The binder, an antibody Fv, covered a patch of a DUF1667 domain-containing protein from Bacillota where a helix, a short stretch of strand and a long loop come together. This surface mixed charged side chains with hydrophobic ones and accessible backbone.

Target sequence: MTAADERELICISCPVGCPLSVTVEGGEVVAVRGNKCPKGITYAKAEILDPRRILTTTVRIRGGLLPQLPVRTRQAIPKSLLAKGMEALSRYEVDAPVRIGDVLISDFLGTGVDVIASRSIDCAG

Starting antibody: VH: QITLKESGPTLVKPTQTLTLTCSFSGFSLTTPGESVGWIRQPPGKALEWLALIRWDDKKSHTTSLKTRLTISKDTSKNQVVLTMTNMDPVDTATYYCARTNAELLGGNGAFDIWGQGTTVTVSS VL: ELVLTQPPSVSAAPGQKVTISCSGSSSKSDFFIVSWYQQLPGTAPKLLIYDDEQRASGIPDRFSGSKSGTSATLGITGLQTGDEADYYCGTLDVYKPTWVFGGGTELTVL

Computed backbone of the complex, before any changes:
Amino acid sequence: MTAADERELICISCPVGCPLSVTVEGGEVVAVRGNKCPKGITYAKAEILDPRRILTTTVRIRGGLLPQLPVRTRQAIPKSLLAKGMEALSRYEVDAPVRIGDVLISDFLGTGVDVIASRSIDCAG
Amino acid sequence: QITLKESGPTLVKPTQTLTLTCSFSGFSLTTPGESVGWIRQPPGKALEWLALIRWDDKKSHTTSLKTRLTISKDTSKNQVVLTMTNMDPVDTATYYCARTNAELLGGNGAFDIWGQGTTVTVSS
Amino acid sequence: ELVLTQPPSVSAAPGQKVTISCSGSSSKSDFFIVSWYQQLPGTAPKLLIYDDEQRASGIPDRFSGSKSGTSATLGITGLQTGDEADYYCGTLDVYKPTWVFGGGTELTVL
Repeated sequence: MTAADERELICISCPVGCPLSVTVEGGEVVAVRGNKCPKGITYAKAEILDPRRILTTTVRIRGGLLPQLPVRTRQAIPKSLLAKGMEALSRYEVDAPVRIGDVLISDFLGTGVDVIASRSIDCAG
Repeated sequence: QITLKESGPTLVKPTQTLTLTCSFSGFSLTTPGESVGWIRQPPGKALEWLALIRWDDKKSHTTSLKTRLTISKDTSKNQVVLTMTNMDPVDTATYYCARTNAELLGGNGAFDIWGQGTTVTVSS
Repeated sequence: ELVLTQPPSVSAAPGQKVTISCSGSSSKSDFFIVSWYQQLPGTAPKLLIYDDEQRASGIPDRFSGSKSGTSATLGITGLQTGDEADYYCGTLDVYKPTWVFGGGTELTVL
């Protein structure tokens, strides 16, 4: 018998910012309370069942005007992969020059999501 | 229960094109996270990854064989097809298809279910 | 390119513990996440461990995985004659991306 689990969220799908109470049983969302519109239910299910975040960090850049390059995932990736993603990028280096939007790593961690440069950095002369 | 099975010719002449089919059941290659890869193993030698196709139709290929490999899928038939051109006797191996799901297996692309393999001999 | 290096062979007596190492190296990073596979003679590989230390479904707890720095280890305790097989480590090279296997380790149970 799977015990019910209660979770608290703040809905970000509308400007109201409803505090939600979510009941999870057997890996399913079985109840959502506190929502003022149907978007609260949709948000709660997505956040509980498959939470995703854009990963934003810096990587080392060789020969650039700055020593670190801001990067991000093009789209949100599973929240459970953020720690692995941070560790992988902490050990990654690129060579200058780099332009904003350049794809640095394709299909990051098997997610189908690319890691791109968030800034241009020119070569140090 | 997830199963995969390889099919195709067991004997191919040098320079011919090999076409292998992976027929699977127990999952759909339309479900987010699902992927099918091909791995080969020459007799007495190590495993070598060849190619992979994802549910979203993105593809990857081992660098050394990229110009020789094509991978495609037919999701309505639950099939993945690998084509390898210009076969050579060094390509003699057992060819496996295998399933992975990066979202379920921690993002490392581990292949959790394998077919039984099909042995392909390249000989004149 | 990421290369995974394994010893070509290891051996131990029934009931003993054996470990199999897998060392990863690359010009760009020492990061990798390892999976382990067992290949019994004449059969397809079988996943033992994924995500460095997680046992696949149905794998007994006498199989374990660990990772420290650039080296991963498969441990097998209570060694049985049926464990005699080839063992492979594998990983996704996250920067390419490509999948990479080690050269394999032949386990002999004496």

HC and LC mark the antibody's heavy and light chains, each numbered sequentially, and residues without either prefix belong to the target. All structures were predicted, and every effect came from comparing computed interface scores, not from measurement.

In the starting model, HC R54 formed a salt bridge with D107 of the target loop, HC A102 rested against G110, and LC L92 and LC V94 met L109. Along the helix, LC D51 and LC D30 paired with K84 and R91, respectively, while LC F31 and LC Y95 lay against A88. Each variant was compared with the reference, meaning the best design up to that point.

## Variant 1: HC G106T

Replacing glycine with threonine at HC 106, in CDR-H3, was predicted to destabilize the complex severely. The glycine backbone had hydrogen-bonded to K84, whereas the variant could not be placed reliably on the target. Threonine branches right beside the backbone, so it may have crowded the helix or disfavored the shape of CDR-H3.

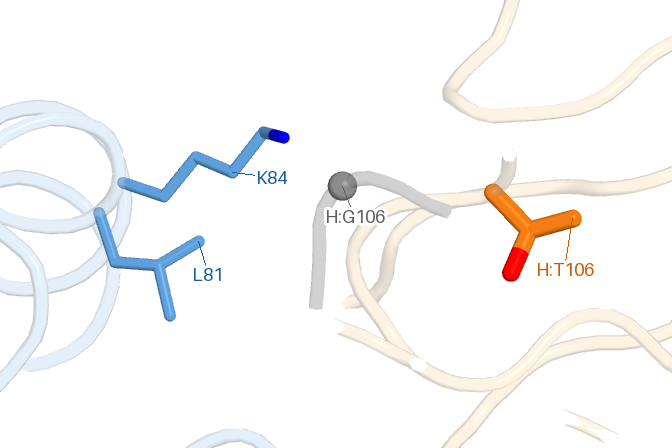
HC G106T is overlaid on the earlier pose, with the old side chain in gray, the new one in orange and target residues L81 and K84 in blue. The close-ups each come from a single predicted structure, whose polar contacts are dashed; the text counts only contacts that most of the models share.

## Variant 2: HC G106A

With HC G106A, the modelled interaction was essentially unchanged, and the mutation was not kept. The backbone hydrogen bond to K84 gave way to a glancing contact with L81. That bond therefore seemed dispensable, and the position apparently had room for a methyl group.

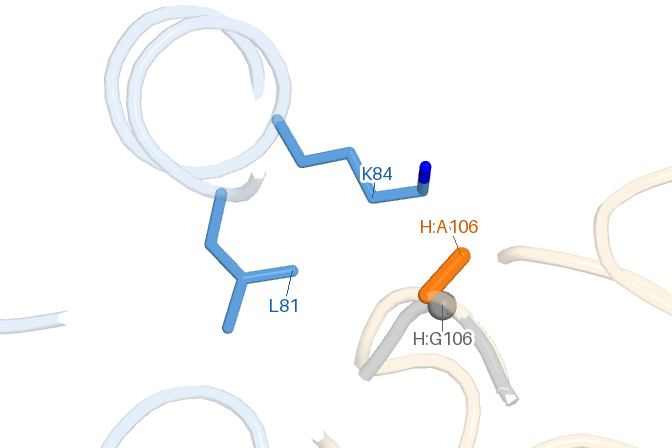
HC G106A is shown beside target residues L81 and K84.

## Variant 3: HC G106W, HC G107V and LC S29Y

The combination of HC G106W, HC G107V and LC S29Y greatly underperformed the reference in silico. Previously, HC G106 had bonded to K84, HC G107 had brushed L81, K84 and L109, and LC S29 had just reached R91. No trustworthy binding mode remained. Enlarging two adjacent glycines plausibly overfilled the space beside the helix, although no single mutation could be blamed.

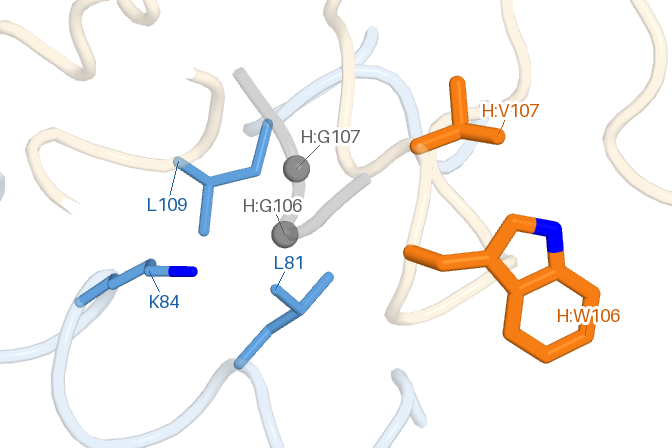
HC G106W and HC G107V are superimposed on the earlier pose near target residues L81, K84 and L109.

## Variant 4: LC Y95T

The modelled interface deteriorated sharply with LC Y95T, in CDR-L3. The tyrosine had nestled against A88, Y92 and I105 and hydrogen-bonded to the A88 backbone, linking the target's helix, strand and loop. With threonine, the antibody's placement became uncertain. Such a short side chain probably could not span the hydrophobic surface that the ring had covered.

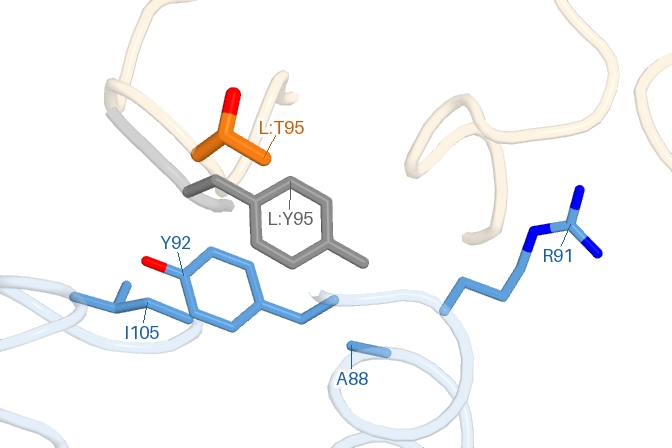
LC Y95T appears with target residues A88, R91, Y92 and I105.

## Variant 5: LC L92G

LC L92G, also in CDR-L3, outperformed the starting design in silico and became the reference. The leucine had leaned on L109, while glycine made no lasting contact with the target. However, HC N108 now settled against L109 and G110 and formed a backbone-to-backbone hydrogen bond with L109, even as HC R54 lost its bond to the G110 backbone.

Removing the leucine may have let CDR-H3 approach the target loop. A side chain that touches the target can still obstruct a better arrangement of its neighbors.

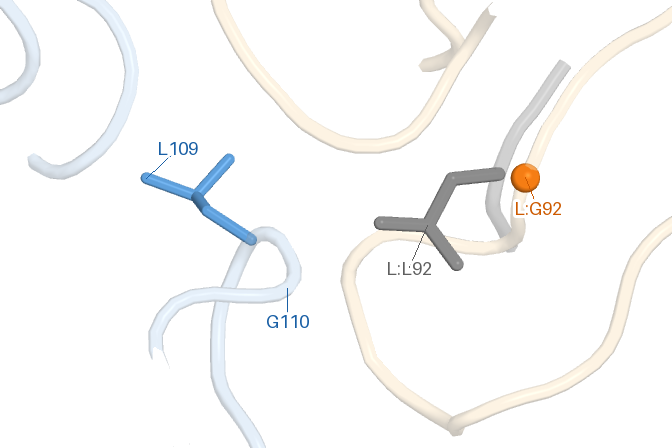
LC L92G is shown near target residues L109 and G110.

## Variant 6: HC E103L, HC G107R and LC Y95N

Together, HC E103L, HC G107R and LC Y95N made the modelled interaction far weaker. HC E103 had formed a salt bridge with R52 and rested on P78, though it also lay near the like-charged D50. Leucine removed that charge, arginine added bulk where glycine had skimmed the target, and asparagine removed the ring facing Y92 and I105. Any of these could have contributed, and the resulting structure was too uncertain to separate them.

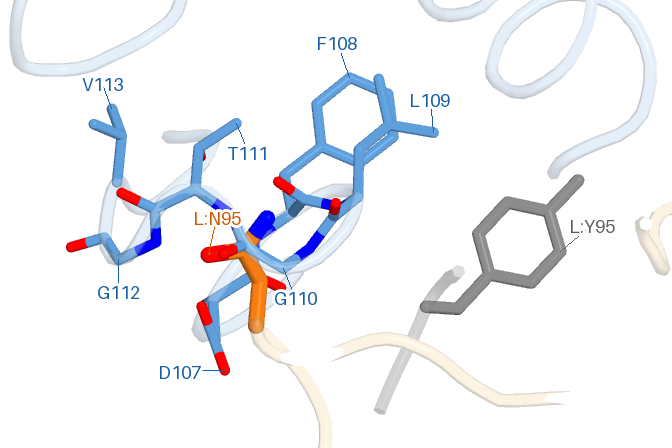
LC Y95N is overlaid on the earlier pose, with the target segment from D107 to V113 drawn.

## Variant 7: HC A102E

HC A102E, in CDR-H3, was markedly inferior by the score. Alanine had fitted against G110, but the glutamate variant found no dependable position on the target. Because a target glycine lets a partner come close to the backbone, this spot may have lacked both the room and the water that a long, charged side chain needs.

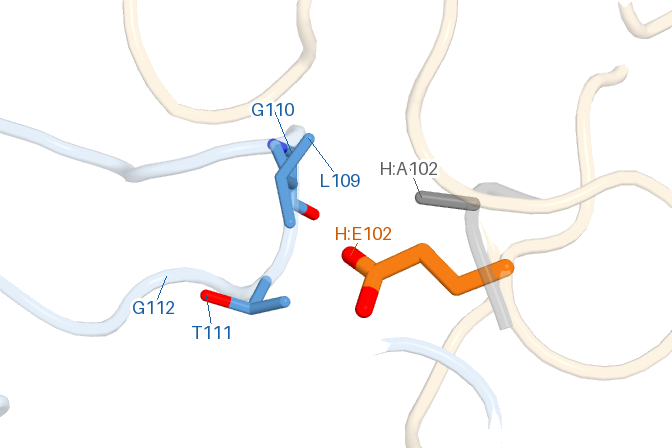
HC A102E is placed on the earlier pose beside target residues L109, G110, T111 and G112.

## Variant 8: HC G107L, HC N108F and LC Y95F

Introducing HC G107L, HC N108F and LC Y95F was predicted to destabilize the complex greatly. In the reference, the two HC residues had sat next to L109, with HC N108 bonded to its backbone, and LC Y95 had bonded to the A88 backbone. The variant gave no reliable complex. This result alone could not distinguish crowding in CDR-H3 from loss of the tyrosine hydroxyl.

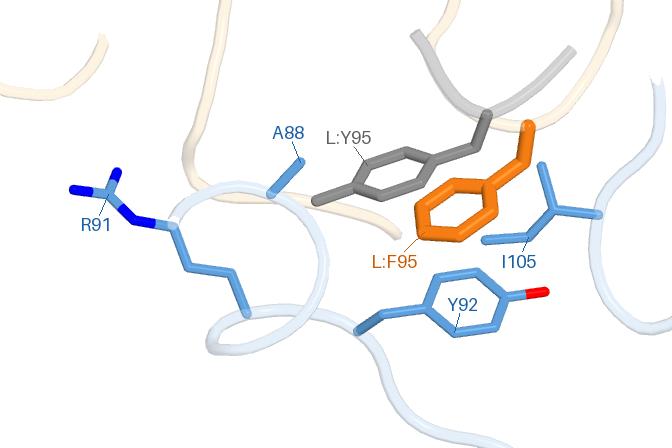
LC Y95F is superimposed on the earlier pose among target residues A88, R91, Y92 and I105.

## Variant 9: LC Y95F

On its own, LC Y95F scored about level with the reference, so tyrosine stayed. Phenylalanine lost the hydrogen bond to A88, but preserved the packing against A88, Y92 and I105 and also reached F108. Set beside the threonine result, this suggested that the ring mattered more than the hydroxyl. It also pointed to the HC mutations as the likelier source of trouble in variant 8.

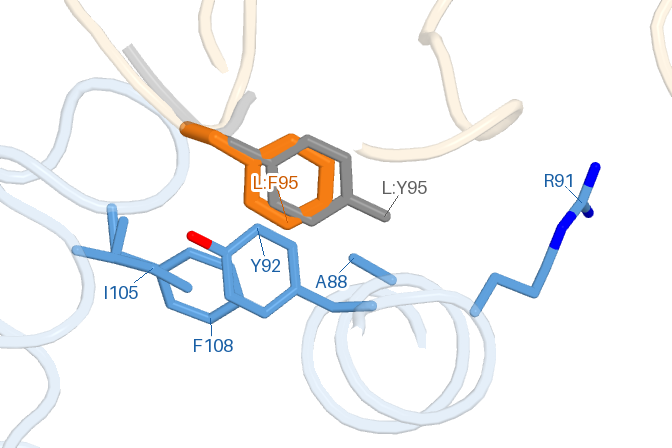
LC Y95F is shown with target residues A88, R91, Y92, I105 and F108.

## Variant 10: LC Q54E, LC G92L and LC P97S

With LC Q54E, LC G92L and LC P97S, the modelled interface deteriorated. LC 54 had no persistent target contact before or after. The restored leucine met L109 again, and serine hydrogen-bonded to the S106 backbone, where proline had only grazed S106 and D107.

Meanwhile, HC N108 lost its packing against L109 and G110, and HC E103 lost its packing against P78. This partial reversal of variant 5 fitted the idea that leucine hindered CDR-H3, although the accompanying mutations could also have contributed.

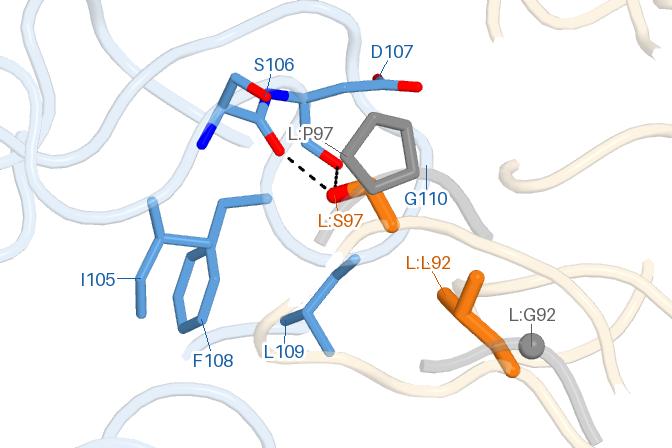
LC P97S and LC G92L appear along target residues I105 to G110, with the old binder laid onto the new pose.

## Variant 11: HC G106L

HC G106L underperformed the reference in silico. The backbone bond to K84 disappeared and leucine made only faint contact with S80 and L81, although HC R54 regained its bond to G110. Alanine had given up the same K84 bond without penalty, so bulk was the likelier cause. Leucine branches farther from the backbone than threonine, which might explain its milder effect, but the two were tested on different references.

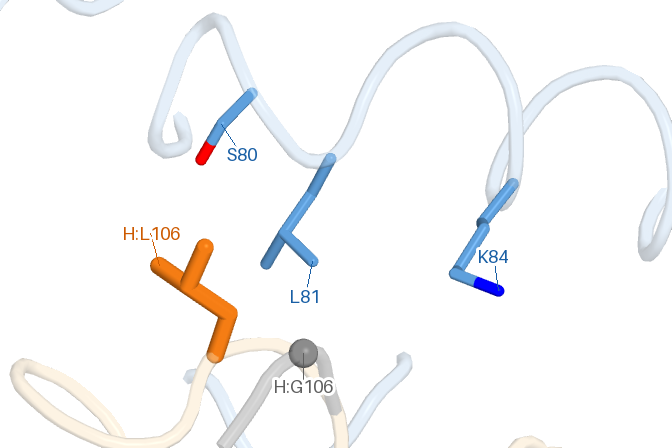
HC G106L is shown next to target residues S80, L81 and K84.

## Variant 12: HC N108I, LC K28D and LC K96R

The variant carrying HC N108I, LC K28D and LC K96R was far inferior by the score. HC N108 had lain closely against L109 and G110, whereas LC K96 had scarcely reached S106 and LC K28 had sat near the like-charged R62. The new contacts could not be modelled with confidence. Since aspartate should have eased the repulsion from R62, the branched isoleucine was a reasonable suspect, though it was never tested alone.

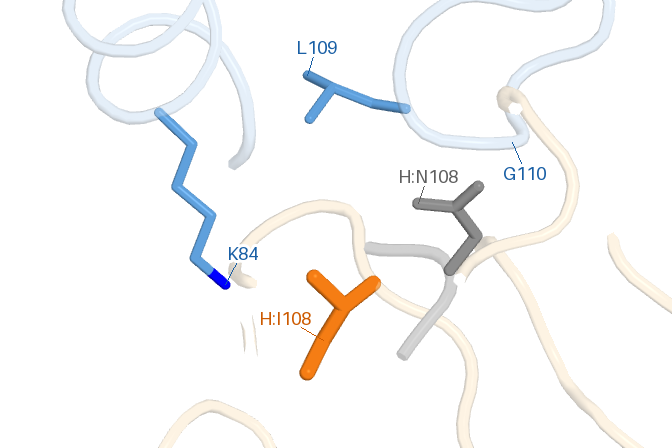
HC N108I is overlaid on the earlier pose near target residues K84, L109 and G110.

## Variant 13: LC F31W

LC F31W, in CDR-L1, left the predicted stability of the complex about the same and was not carried forward. Tryptophan retained the phenylalanine's contacts with E87, A88 and R91 and extended to K84. Hydrogen bonds also appeared from HC R54 to the G110 backbone and from LC S29 to the R91 backbone. This face of the helix accommodated either ring, but the added contacts brought no clear benefit.

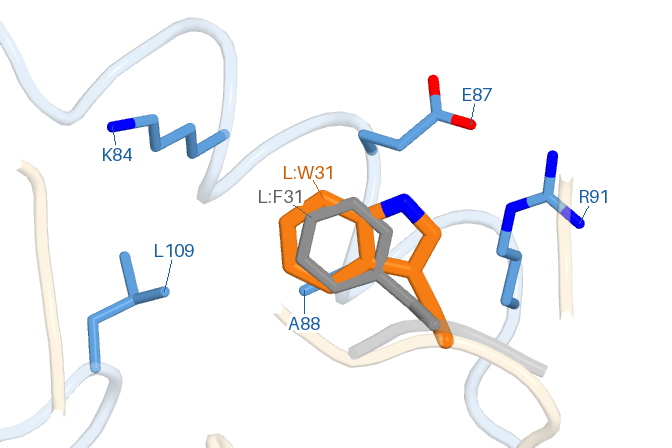
LC F31W appears with target residues K84, E87, A88, R91 and L109.

## Variant 14: LC D30I

The modelled interaction got stronger with LC D30I, which joined LC L92G in the reference. The aspartate's original salt bridge with R91 had already faded to a marginal contact, and isoleucine touched R91 just as lightly.

The gains lay elsewhere: LC S29 packed against Y92 and bonded to the R91 backbone, and HC R54 recovered its bond to G110. Isoleucine may have shifted CDR-L1 favorably. However, both bonds had also appeared in variant 13 without benefit, so the contacts explained this result only in part.

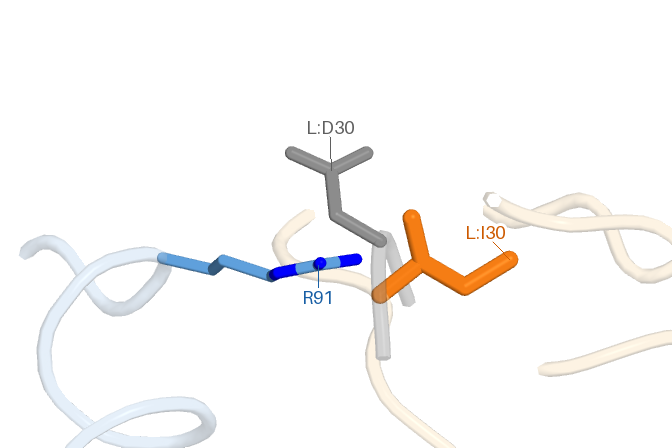
LC D30I is shown beside target residue R91.

## Variant 15: HC A102S

HC A102S was predicted to destabilize the complex. Serine kept the alanine's contact with G110 and added a hydrogen bond to its backbone, but HC R54 lost its own bond there. LC S29 also traded packing against Y92 for R91 and lost a bond to the E93 backbone. The hydroxyl may have competed with HC R54 and nudged the antibody out of position. Together with the glutamate result, this suggested a preference for a small, nonpolar side chain.

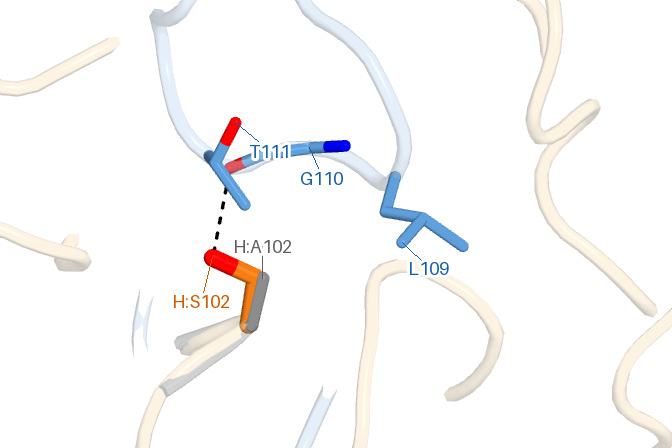
HC A102S is shown with target residues L109, G110 and T111.

## Variant 16: HC S60Y, HC G109Y and LC G92Q

The combination of HC S60Y, HC G109Y and LC G92Q was superior by the score and became the reference. None of the replaced residues had made sustained contact with the target. Now HC Y60 lay against D107, while HC Y109 packed against D107 and G110 and hydrogen-bonded to D107 and the G110 backbone. LC Q92 only brushed those two residues.

HC R54 gained a bond to the T111 backbone, LC V94 reached F108, and HC E103 met T111 and was no longer close to D50. HC N108 lost its bond and packing with L109, so those contacts were evidently replaceable. Tyrosine offers both a flat surface and a hydrogen-bonding group, which plausibly suited this acidic, glycine-containing loop, but the gain could be credited only to the three mutations together.

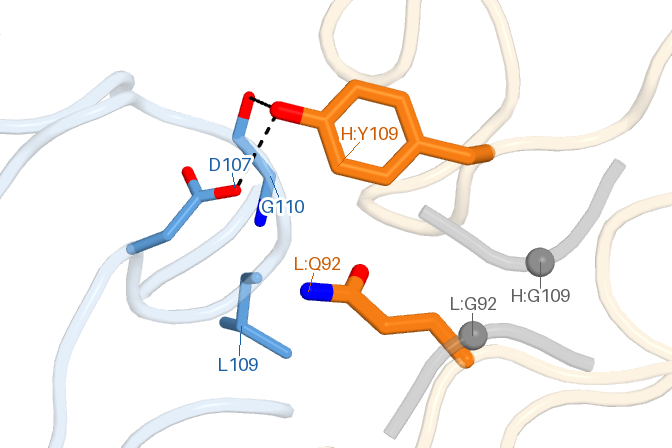
HC G109Y and LC G92Q appear near target residues D107, L109 and G110, with the old binder laid onto the new pose.

## The resulting design

Variant 16 was the best design overall, carrying HC S60Y, HC G109Y, LC D30I and LC L92Q, the last reached by way of glycine. It far outperformed the starting antibody in silico, and its interface was predicted with moderate confidence.

Final antibody: VH: QITLKESGPTLVKPTQTLTLTCSFSGFSLTTPGESVGWIRQPPGKALEWLALIRWDDKKYHTTSLKTRLTISKDTSKNQVVLTMTNMDPVDTATYYCARTNAELLGGNYAFDIWGQGTTVTVSS VL: ELVLTQPPSVSAAPGQKVTISCSGSSSKSIFFIVSWYQQLPGTAPKLLIYDDEQRASGIPDRFSGSKSGTSATLGITGLQTGDEADYYCGTQDVYKPTWVFGGGTELTVL

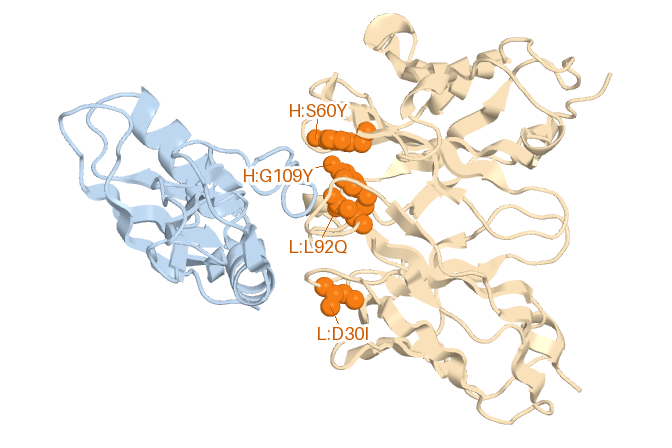
The whole final complex is shown with the target in pale blue, the binder in pale orange and the side chains that differ from the start as orange spheres.

## What the predictions favored

Along the target loop, the predictions favored a binder that engaged D107 and the backbone from G110 to G112. HC R54 supplied a salt bridge and hydrogen bonds, HC K58 bonded to G112, and the small HC A102 fitted against G110. Tyrosines at HC 60 and HC 109 were favored as a set with glutamine at LC 92, a position where glycine had also scored above leucine.

Across the helix and strand, the models favored an aromatic ring at LC 95, either tyrosine or phenylalanine, and accepted phenylalanine or tryptophan at LC 31. Isoleucine was preferred to aspartate at LC 30, beside the hydrogen bonds from LC S29 to the target backbone. LC V94 provided hydrophobic cover for F108 and L109, and the salt bridges from LC D51 to K84 and HC E103 to R52 persisted, though none of these three positions was tested alone.

The predictions argued against losing the ring at LC 95, placing polar or charged side chains at HC 102, and going beyond alanine in size at HC 106. Bulky replacements at HC 107 and HC 108 also looked risky, although that evidence came only from combined mutations.